The target is a bacterial lipocalin-like domain-containing protein.

Target sequence: MAVLQYSRAEDQAVIDVVSDTPDALDPTSLLGTWMNTNGASGGMAKVILTLKDGALTVRVIGADEPEPHDWGEITAAVYAKSVDSKDGMAFSATYDFGFMATHLQANVKQGVLVIASFTRFKDDSGRANYFVREFFYQP

Starting minibinder sequence: MSEEIVKEVIGYLRMIIEFIEEAKEEGDEEDEEELRTLIVKAMKLVMDLMEELKEEGEEIDEDLLKIRQKLNEFMEDFF

Predicted complex (target, then binder):
């Protein structure tokens, strides 16, 4: 697709070869270990954000009881505040545990990682789907 | 950490909370960034103090727990 995949920079709207390359966002503000500010949280105690093979990787350590649960690593999509920014300051990711799924939407604001967490139950347990916002800081 | 030092830190944190509450009620939006900075600094102080007390085998003061809860309420309001 020569014309439709060209960059718009050369002709009023398009031409350069960019169409299937991900935006080069800088996820630096997201990276690191984030600790929950709420000691009574029943959800996520710690969130670890790292780069692996150029992709943002999320690892959640669930809150105690009976013990901290490592949810494992998943790949996240990274977002900027606008099309004009290269600062990757937000992410989304979904953990699928089989019997339930938890979708995360997160952003950094003034050194606080804010995570909106949406949990849906996929079993017949009768448990209600729920939403929580949690706040994390880097120690 | 001595009990006196803990009480002094709690007093300082209460003054910060009182300041934030007054600023919030006055509706002064222009300095929300400064209030967010203050909330984060206060939260870090609380968390650091709690960690130090736990490492020393000390019981966490109930007033400190209430302060942490209040700061989390501010997190909801400002973030």
């Amino acid at each position: 697709m020569a014309v439709l995949q060209y960059s718009r920079a050369e002709d009023q709207a398009v031409i350069d070869v960019v169409s299937d390359t991900p935006d080069a966002l800088d996820p630096t503000s997201l990276l690191g270990t984030w600790m929950n500010t709420n000691g009574a949280s029943g959800g996520m105690a710690k969130v670890i954000l790292t780069l692996k093979d150029g992709a943002l990787t999320v690892r959640v350590i669930g809150a105690d009881e009976p013990e901290p649960h490592d949810w494992g690593e998943i790949t996240a999509a990274v977002y900027a505040k606008s099309v004009d920014s290269k600062d990757g300051m937000a992410f989304s990711a979904t953990y699928d545990f089989g019997f339930m799924a938890t979708h995360l939407q997160a952003n950094v604001k003034q050194g606080v990682l804010v995570i909106a967490s949406f949990t849906r139950f996929k079993d017949d347990s009768g448990r209600a789907n729920y939403f929580v916002r949690e706040f994390f800081y880097q120690p | 950490m001595s009990e006196e030092i803990v009480k002094e830190v709690i007093g300082y944190l209460r003054m910060i909370i009182e300041f934030i509450e007054e600023a919030k009620e006055e509706g002064d939006e222009e300095d929300e960034e400064e209030l967010r900075t203050l909330i984060v600094k206060a939260m870090k102080l609380v968390m650091d103090l709690m960690e130090e007390l736990k490492e020393e085998g000390e019981e966490i003061d109930e007033d400190l727990l209430k302060i942490r809860q209040k700061l989390n309420e501010f997190m909801e309001d400002f973030f």

All structures and binding outcomes described here are computed predictions, not measurements.

The first variant is R68K+M75W, in the binder's third helix. R68 hydrogen-bonds to the backbone of target T37 and touches N38, while M75 lies against target V112 and F135. The pair seems unfavorable to predicted binding, so the starting sequence remains the working design. W75 keeps both nonpolar contacts and hydrogen-bonds to target T37, but K68 only grazes that residue. Either the lost backbone bond or the bulky indole could be responsible.

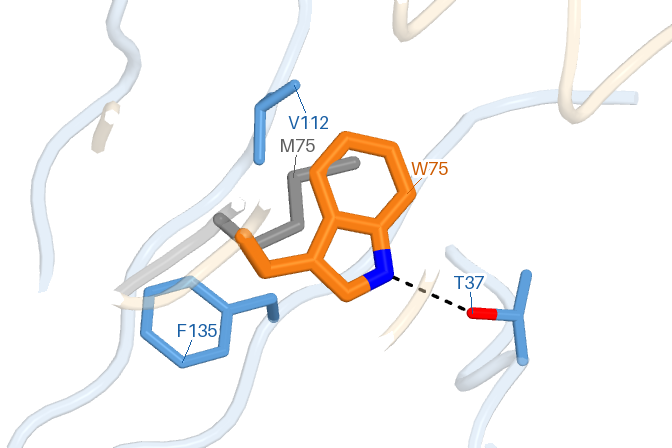
M75W beside target T37, V112 and F135, with the old side chain gray, the new one orange and target residues blue. The close-ups each come from a single predicted structure, whose polar contacts are dashed; some don't hold up in repeat predictions, and the text doesn't count them.

In E33D+E76L, the second-helix residue E33 bonds through its backbone to target Q110, and the third-helix residue E76 forms a salt bridge with target R133 and touches F135. Predicted binding falls. D33 keeps the backbone bond, but L76 retains only the F135 contact, and binder M75 loses target V112. Leucine may be a poor neighbor for the charged arginine.

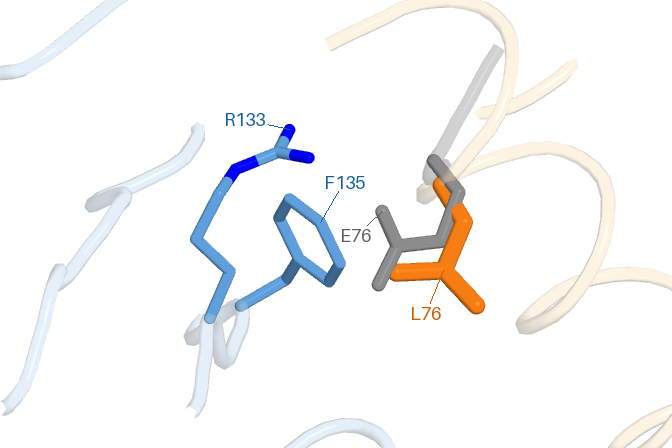
E76L with target R133 and F135.

R68F+E76P replaces the binder's arginine at target T37 and N38 and its glutamate at target R133. There is reason to expect weaker binding. F68 merely brushes target T37 and G39, and P76 touches only F135. Both polar links are gone, and proline may also strain the helix.

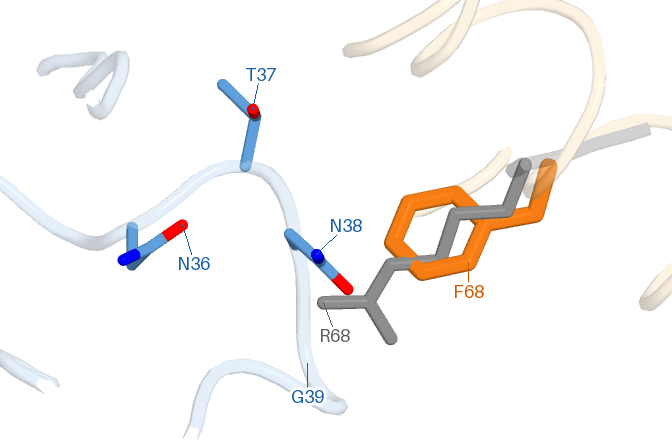
R68F beside target N36, T37, N38 and G39.

V40A+E76D shortens a second-helix valine that skims target Q110 and V112, along with the salt-bridging glutamate. The change appears unfavorable to modelled binding. A40 remains peripheral and D76 still pairs with target R133, although binder R68 loses its backbone hydrogen bond. Keeping the salt bridge is evidently not enough.

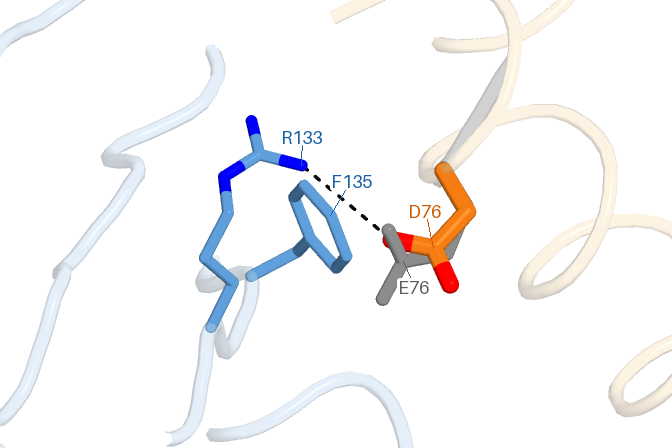
E76D with target R133 and F135.

K44H+M75L alters a second-helix lysine resting against target Y137 and the methionine at target V112 and F135. Predicted binding rises, and this becomes the working design. H44 stays against Y137, while L75 meets target T37 and F135. Leucine may fit there with less loss of flexibility than methionine, though histidine could equally contribute. Binder R68 again loses its backbone bond, which suggests that bond is dispensable.

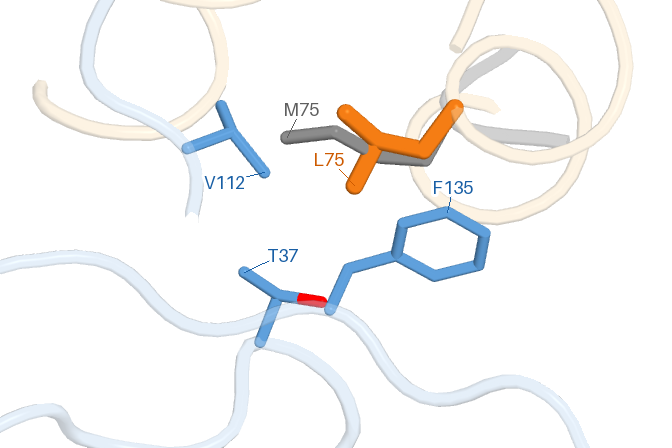
M75L among target T37, V112 and F135.

R36Y+L75A replaces that leucine and a second-helix arginine, which lies along target K109 and Q110 and hydrogen-bonds to the latter. Binding is expected to be much weaker. The binder can no longer be placed reliably, so no new contacts can be read. Alanine plausibly leaves a gap beside target F135, but the tyrosine may also be costly.

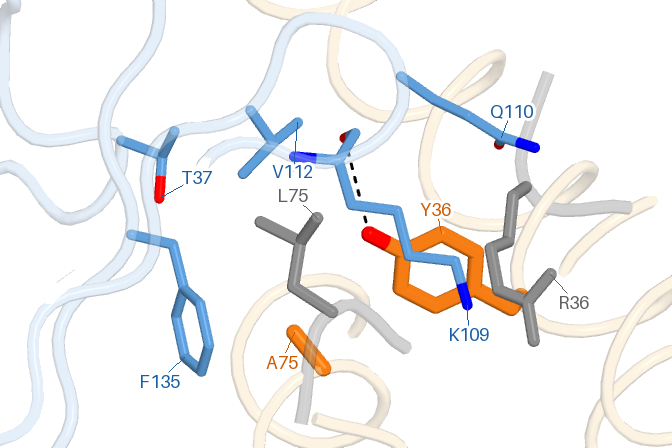
R36Y+L75A with target T37, K109, Q110, V112 and F135.

E33S+M47F changes the residue whose backbone meets target Q110 and a second-helix methionine against target Y137. It seems inconsequential for predicted binding and is not retained. S33 preserves the bond, which needs no particular side chain. F47 reaches target T37 as well as Y137, without evident benefit.

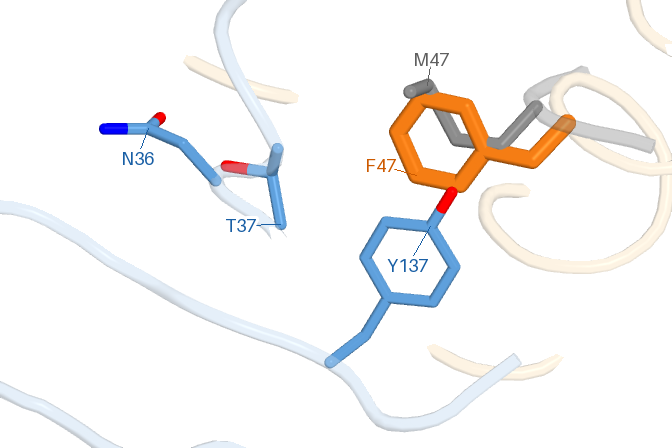
M47F near target N36, T37 and Y137.

In M43F+L75D, the second-helix methionine touches target T37 and Y137, and the leucine touches target T37 and F135. Modelled binding drops sharply. The binder shifts, F43 loses Y137, and binder F79 parts from target K109. D75 hydrogen-bonds to target T37, but probably pays heavily for putting a charge against the F135 ring. Crowding by F43 may add to the cost.

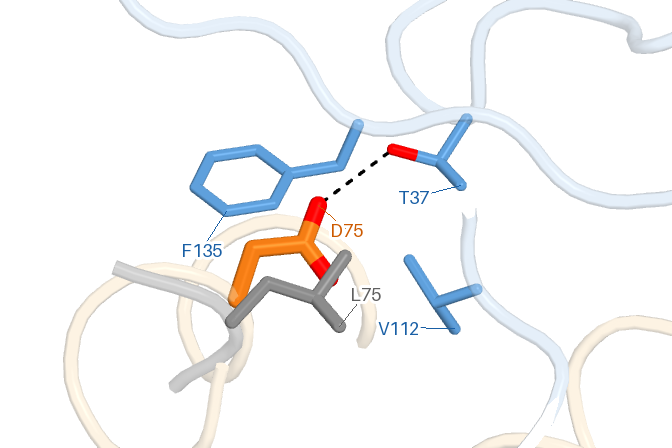
D75, replacing binder L75, beside target T37, V112 and F135.

T37D+M43V mutates the binder's own T37, a second-helix residue hydrogen-bonded to target Q110, and the methionine against target T37 and Y137. There is reason to expect stronger binding, and both mutations join the working design. D37 and V43 keep the same partners, so the contacts do not explain the gain. Aspartate may be a better hydrogen-bond acceptor, or compact valine a neater fit.

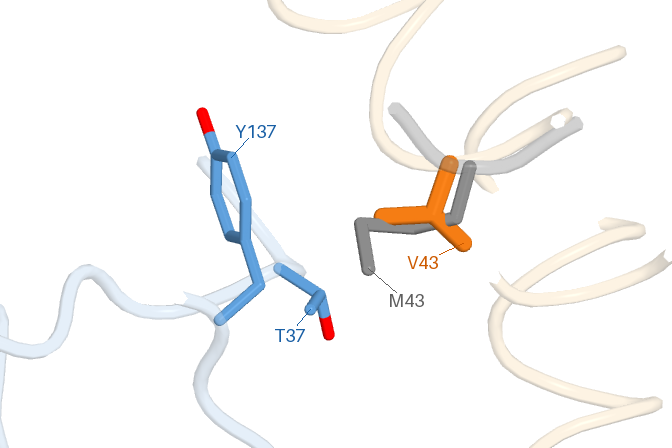
M43V with target T37 and Y137.

R68Y+F79L changes the arginine, now against target G39, and the binder's terminal residue. F79 lies against target K109, V112 and F135 and bonds through its backbone to R133. The pair appears strongly unfavorable to predicted binding. L79 keeps those partners and adds target V114, while Y68 bonds to the target backbone at T37 and G39. However, binder D37 loses its bond to Q110 and V43 leaves Y137, suggesting that local gains disturb the seating of the second helix.

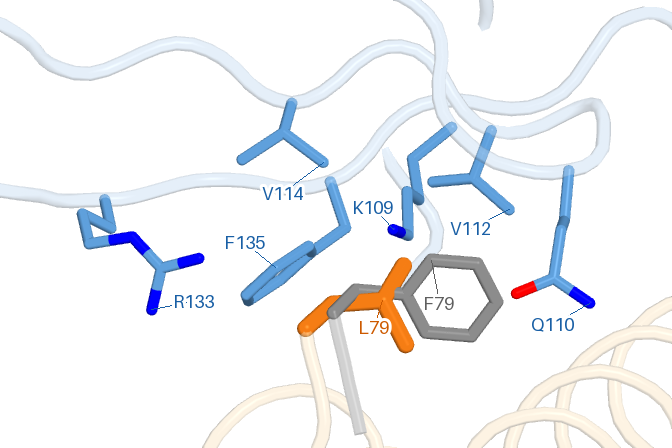
F79L among target K109, Q110, V112, V114, R133 and F135.

E33L+F79T alters the backbone partner of target Q110 and the phenylalanine at target K109, V112 and F135. Computed binding falls steeply. No dependable bound arrangement emerges. Small, polar threonine probably cannot cover the surface that the ring occupies, although a cost from L33 cannot be excluded.

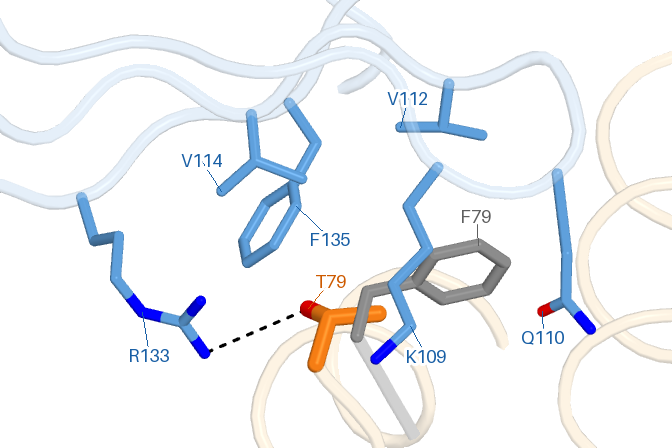
F79T with target K109, Q110, V112, V114, R133 and F135.

R68N+E76Q puts neutral amides in place of the arginine at target G39 and the glutamate paired with target R133. Binding is expected to be neither stronger nor weaker, and the working design stands. N68 bonds to the backbone of target T37 and Q76 to that of R133, while binder V43 loses Y137. A hydrogen bond can apparently stand in for the salt bridge.

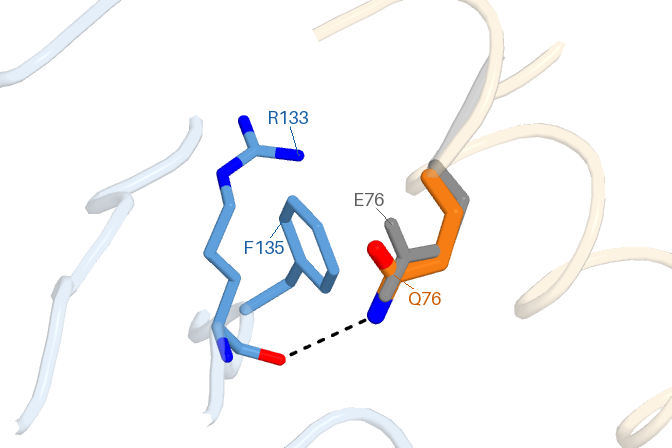
E76Q with target R133 and F135.

L75F+F79Y enlarges two binder residues flanking target F135, the first also touching T37 and the second K109 and V112. This seems unfavorable to predicted binding. Yet F75 adds target V112, Y79 adds V114 and a bond to the Q110 backbone, and binder N72 gains one to the N38 backbone. The contacts do not account for the decline, though crowding or partial burial of the hydroxyl might.

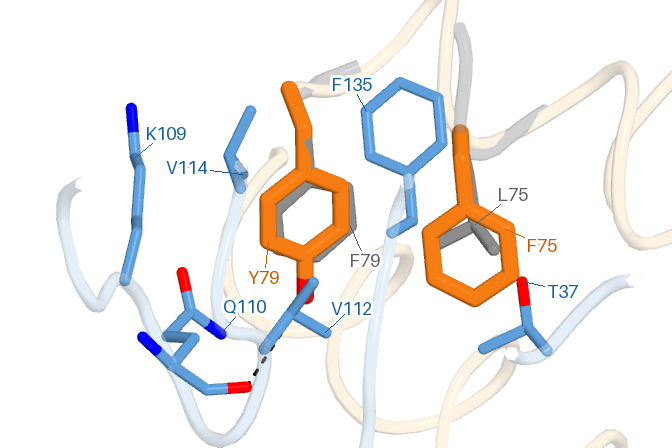
L75F+F79Y among target T37, K109, Q110, V112, V114 and F135.

E33S+M47N revisits the residues meeting target Q110 and Y137, respectively. Predicted binding stays level, and neither mutation is kept. S33 adds a side-chain bond to Q110, and N47 bonds to the backbone of target T37 while still touching Y137. These bonds may simply replace ones to water.

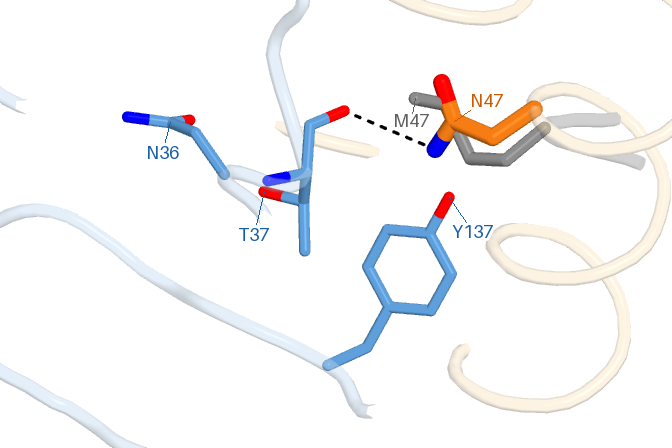
M47N near target N36, T37 and Y137.

R36Q+F79S replaces the arginine along target K109 and Q110 and the ring against target K109, V112 and F135. There is reason to expect far weaker binding. Both new side chains make only glancing contact, and binder D37 and V43 lose Q110 and Y137. Binder V40 and F78 pick up target V112 and K109, apparently without compensating. Relieving the like-charge pairing of R36 with K109 seems insufficient to offset so much lost packing.

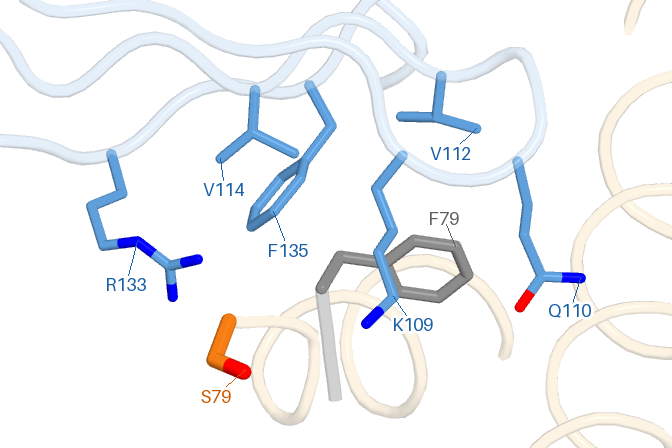
F79S with target K109, Q110, V112, V114, R133 and F135.

R68N+N72Q changes the arginine at target G39 and a third-helix asparagine that bonds to both the backbone and side chain of target T37 and touches N38. It appears inconsequential for modelled binding and is set aside. Q72 reproduces the asparagine's contacts, N68 bonds to the target T37 backbone, and binder V43 loses Y137. This target loop seems to accept either length of amide at binder position 72.

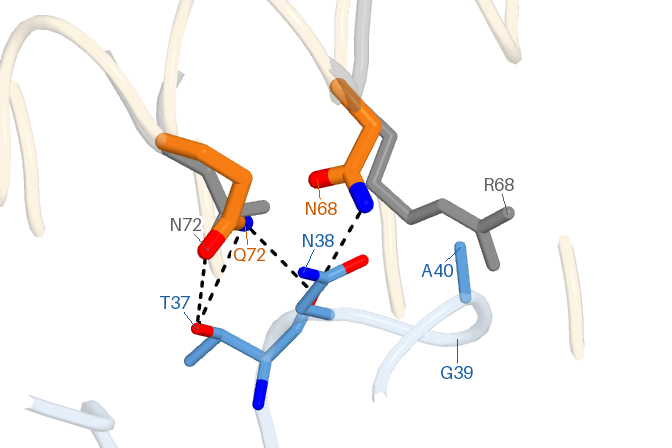
R68N+N72Q along target T37, N38, G39 and A40.

N72Q+E76Q alters the asparagine bonded to target T37 and the glutamate paired with target R133. Computed binding is level, leaving the working design unchanged. Q72 again preserves its contacts, and Q76 bonds to both the backbone and side chain of R133. This supports the inference that polar pairing matters more here than charge.

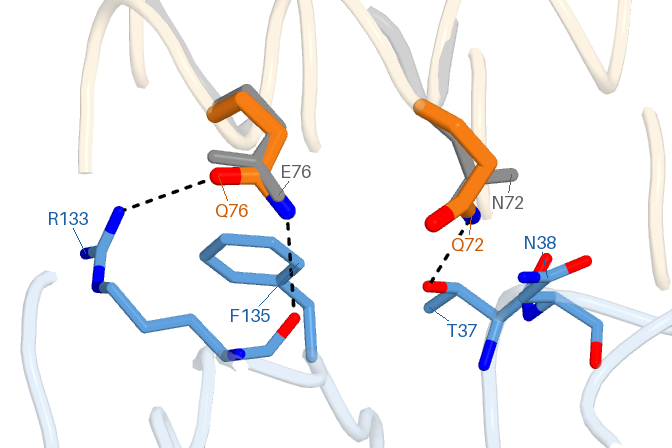
N72Q+E76Q with target T37, N38, R133 and F135.

R36Y+L75F puts rings in place of the arginine at target K109 and Q110 and the leucine at target T37 and F135. Binding is expected to be much weaker. Y36 hydrogen-bonds to K109 and F75 adds target V112, but binder R36's bond to Q110 disappears, as do those from E33 and D37. Both variants containing Y36 fare very poorly in the predictions, which hints that the Q110 network matters, although both also change position 75.

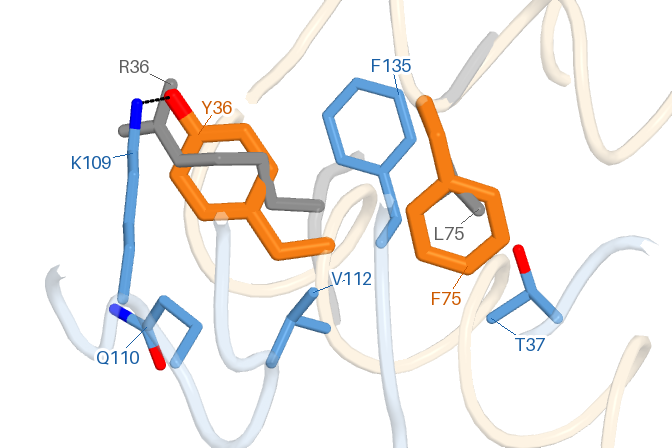
R36Y+L75F with target T37, K109, Q110, V112 and F135.

The best design overall carries T37D+M43V+K44H+M75L. It is predicted to bind far better than the start, with a confidently modelled interface.

Final sequence: MSEEIVKEVIGYLRMIIEFIEEAKEEGDEEDEEELRDLIVKAVHLVMDLMEELKEEGEEIDEDLLKIRQKLNEFLEDFF

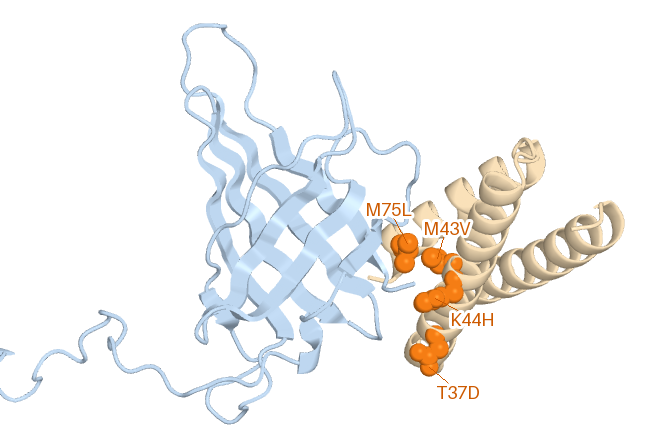
The final complex, with the target pale blue, the binder pale orange and side chains that differ from the start as orange spheres.

The predictions favor a binder that covers the target's nonpolar strand surface and hydrogen-bonds to the neighboring loops, though paired mutations leave individual contributions uncertain. Around target F135, they favor leucine at binder position 75 and phenylalanine at 79. Variants with a tiny, charged or aromatic residue at 75, or any tested replacement at 79, all rank lower. At target Q110, they favor R36 and D37 together with the backbone of residue 33, whose side chain can be serine. Compact V43 and H44 suit target Y137, while position 47 tolerates methionine, phenylalanine or asparagine.

At the polar margins, the predictions favor an amide at binder position 72 for target T37, and glutamate or glutamine at 76 for target R133, rather than leucine or proline. Position 68 accepts arginine or asparagine, whereas variants with a ring there rank lower. Added bulk and extra hydrogen bonds bring no dependable predicted gain, and are best avoided when they cost the bonds to Q110 or the close fit around F135.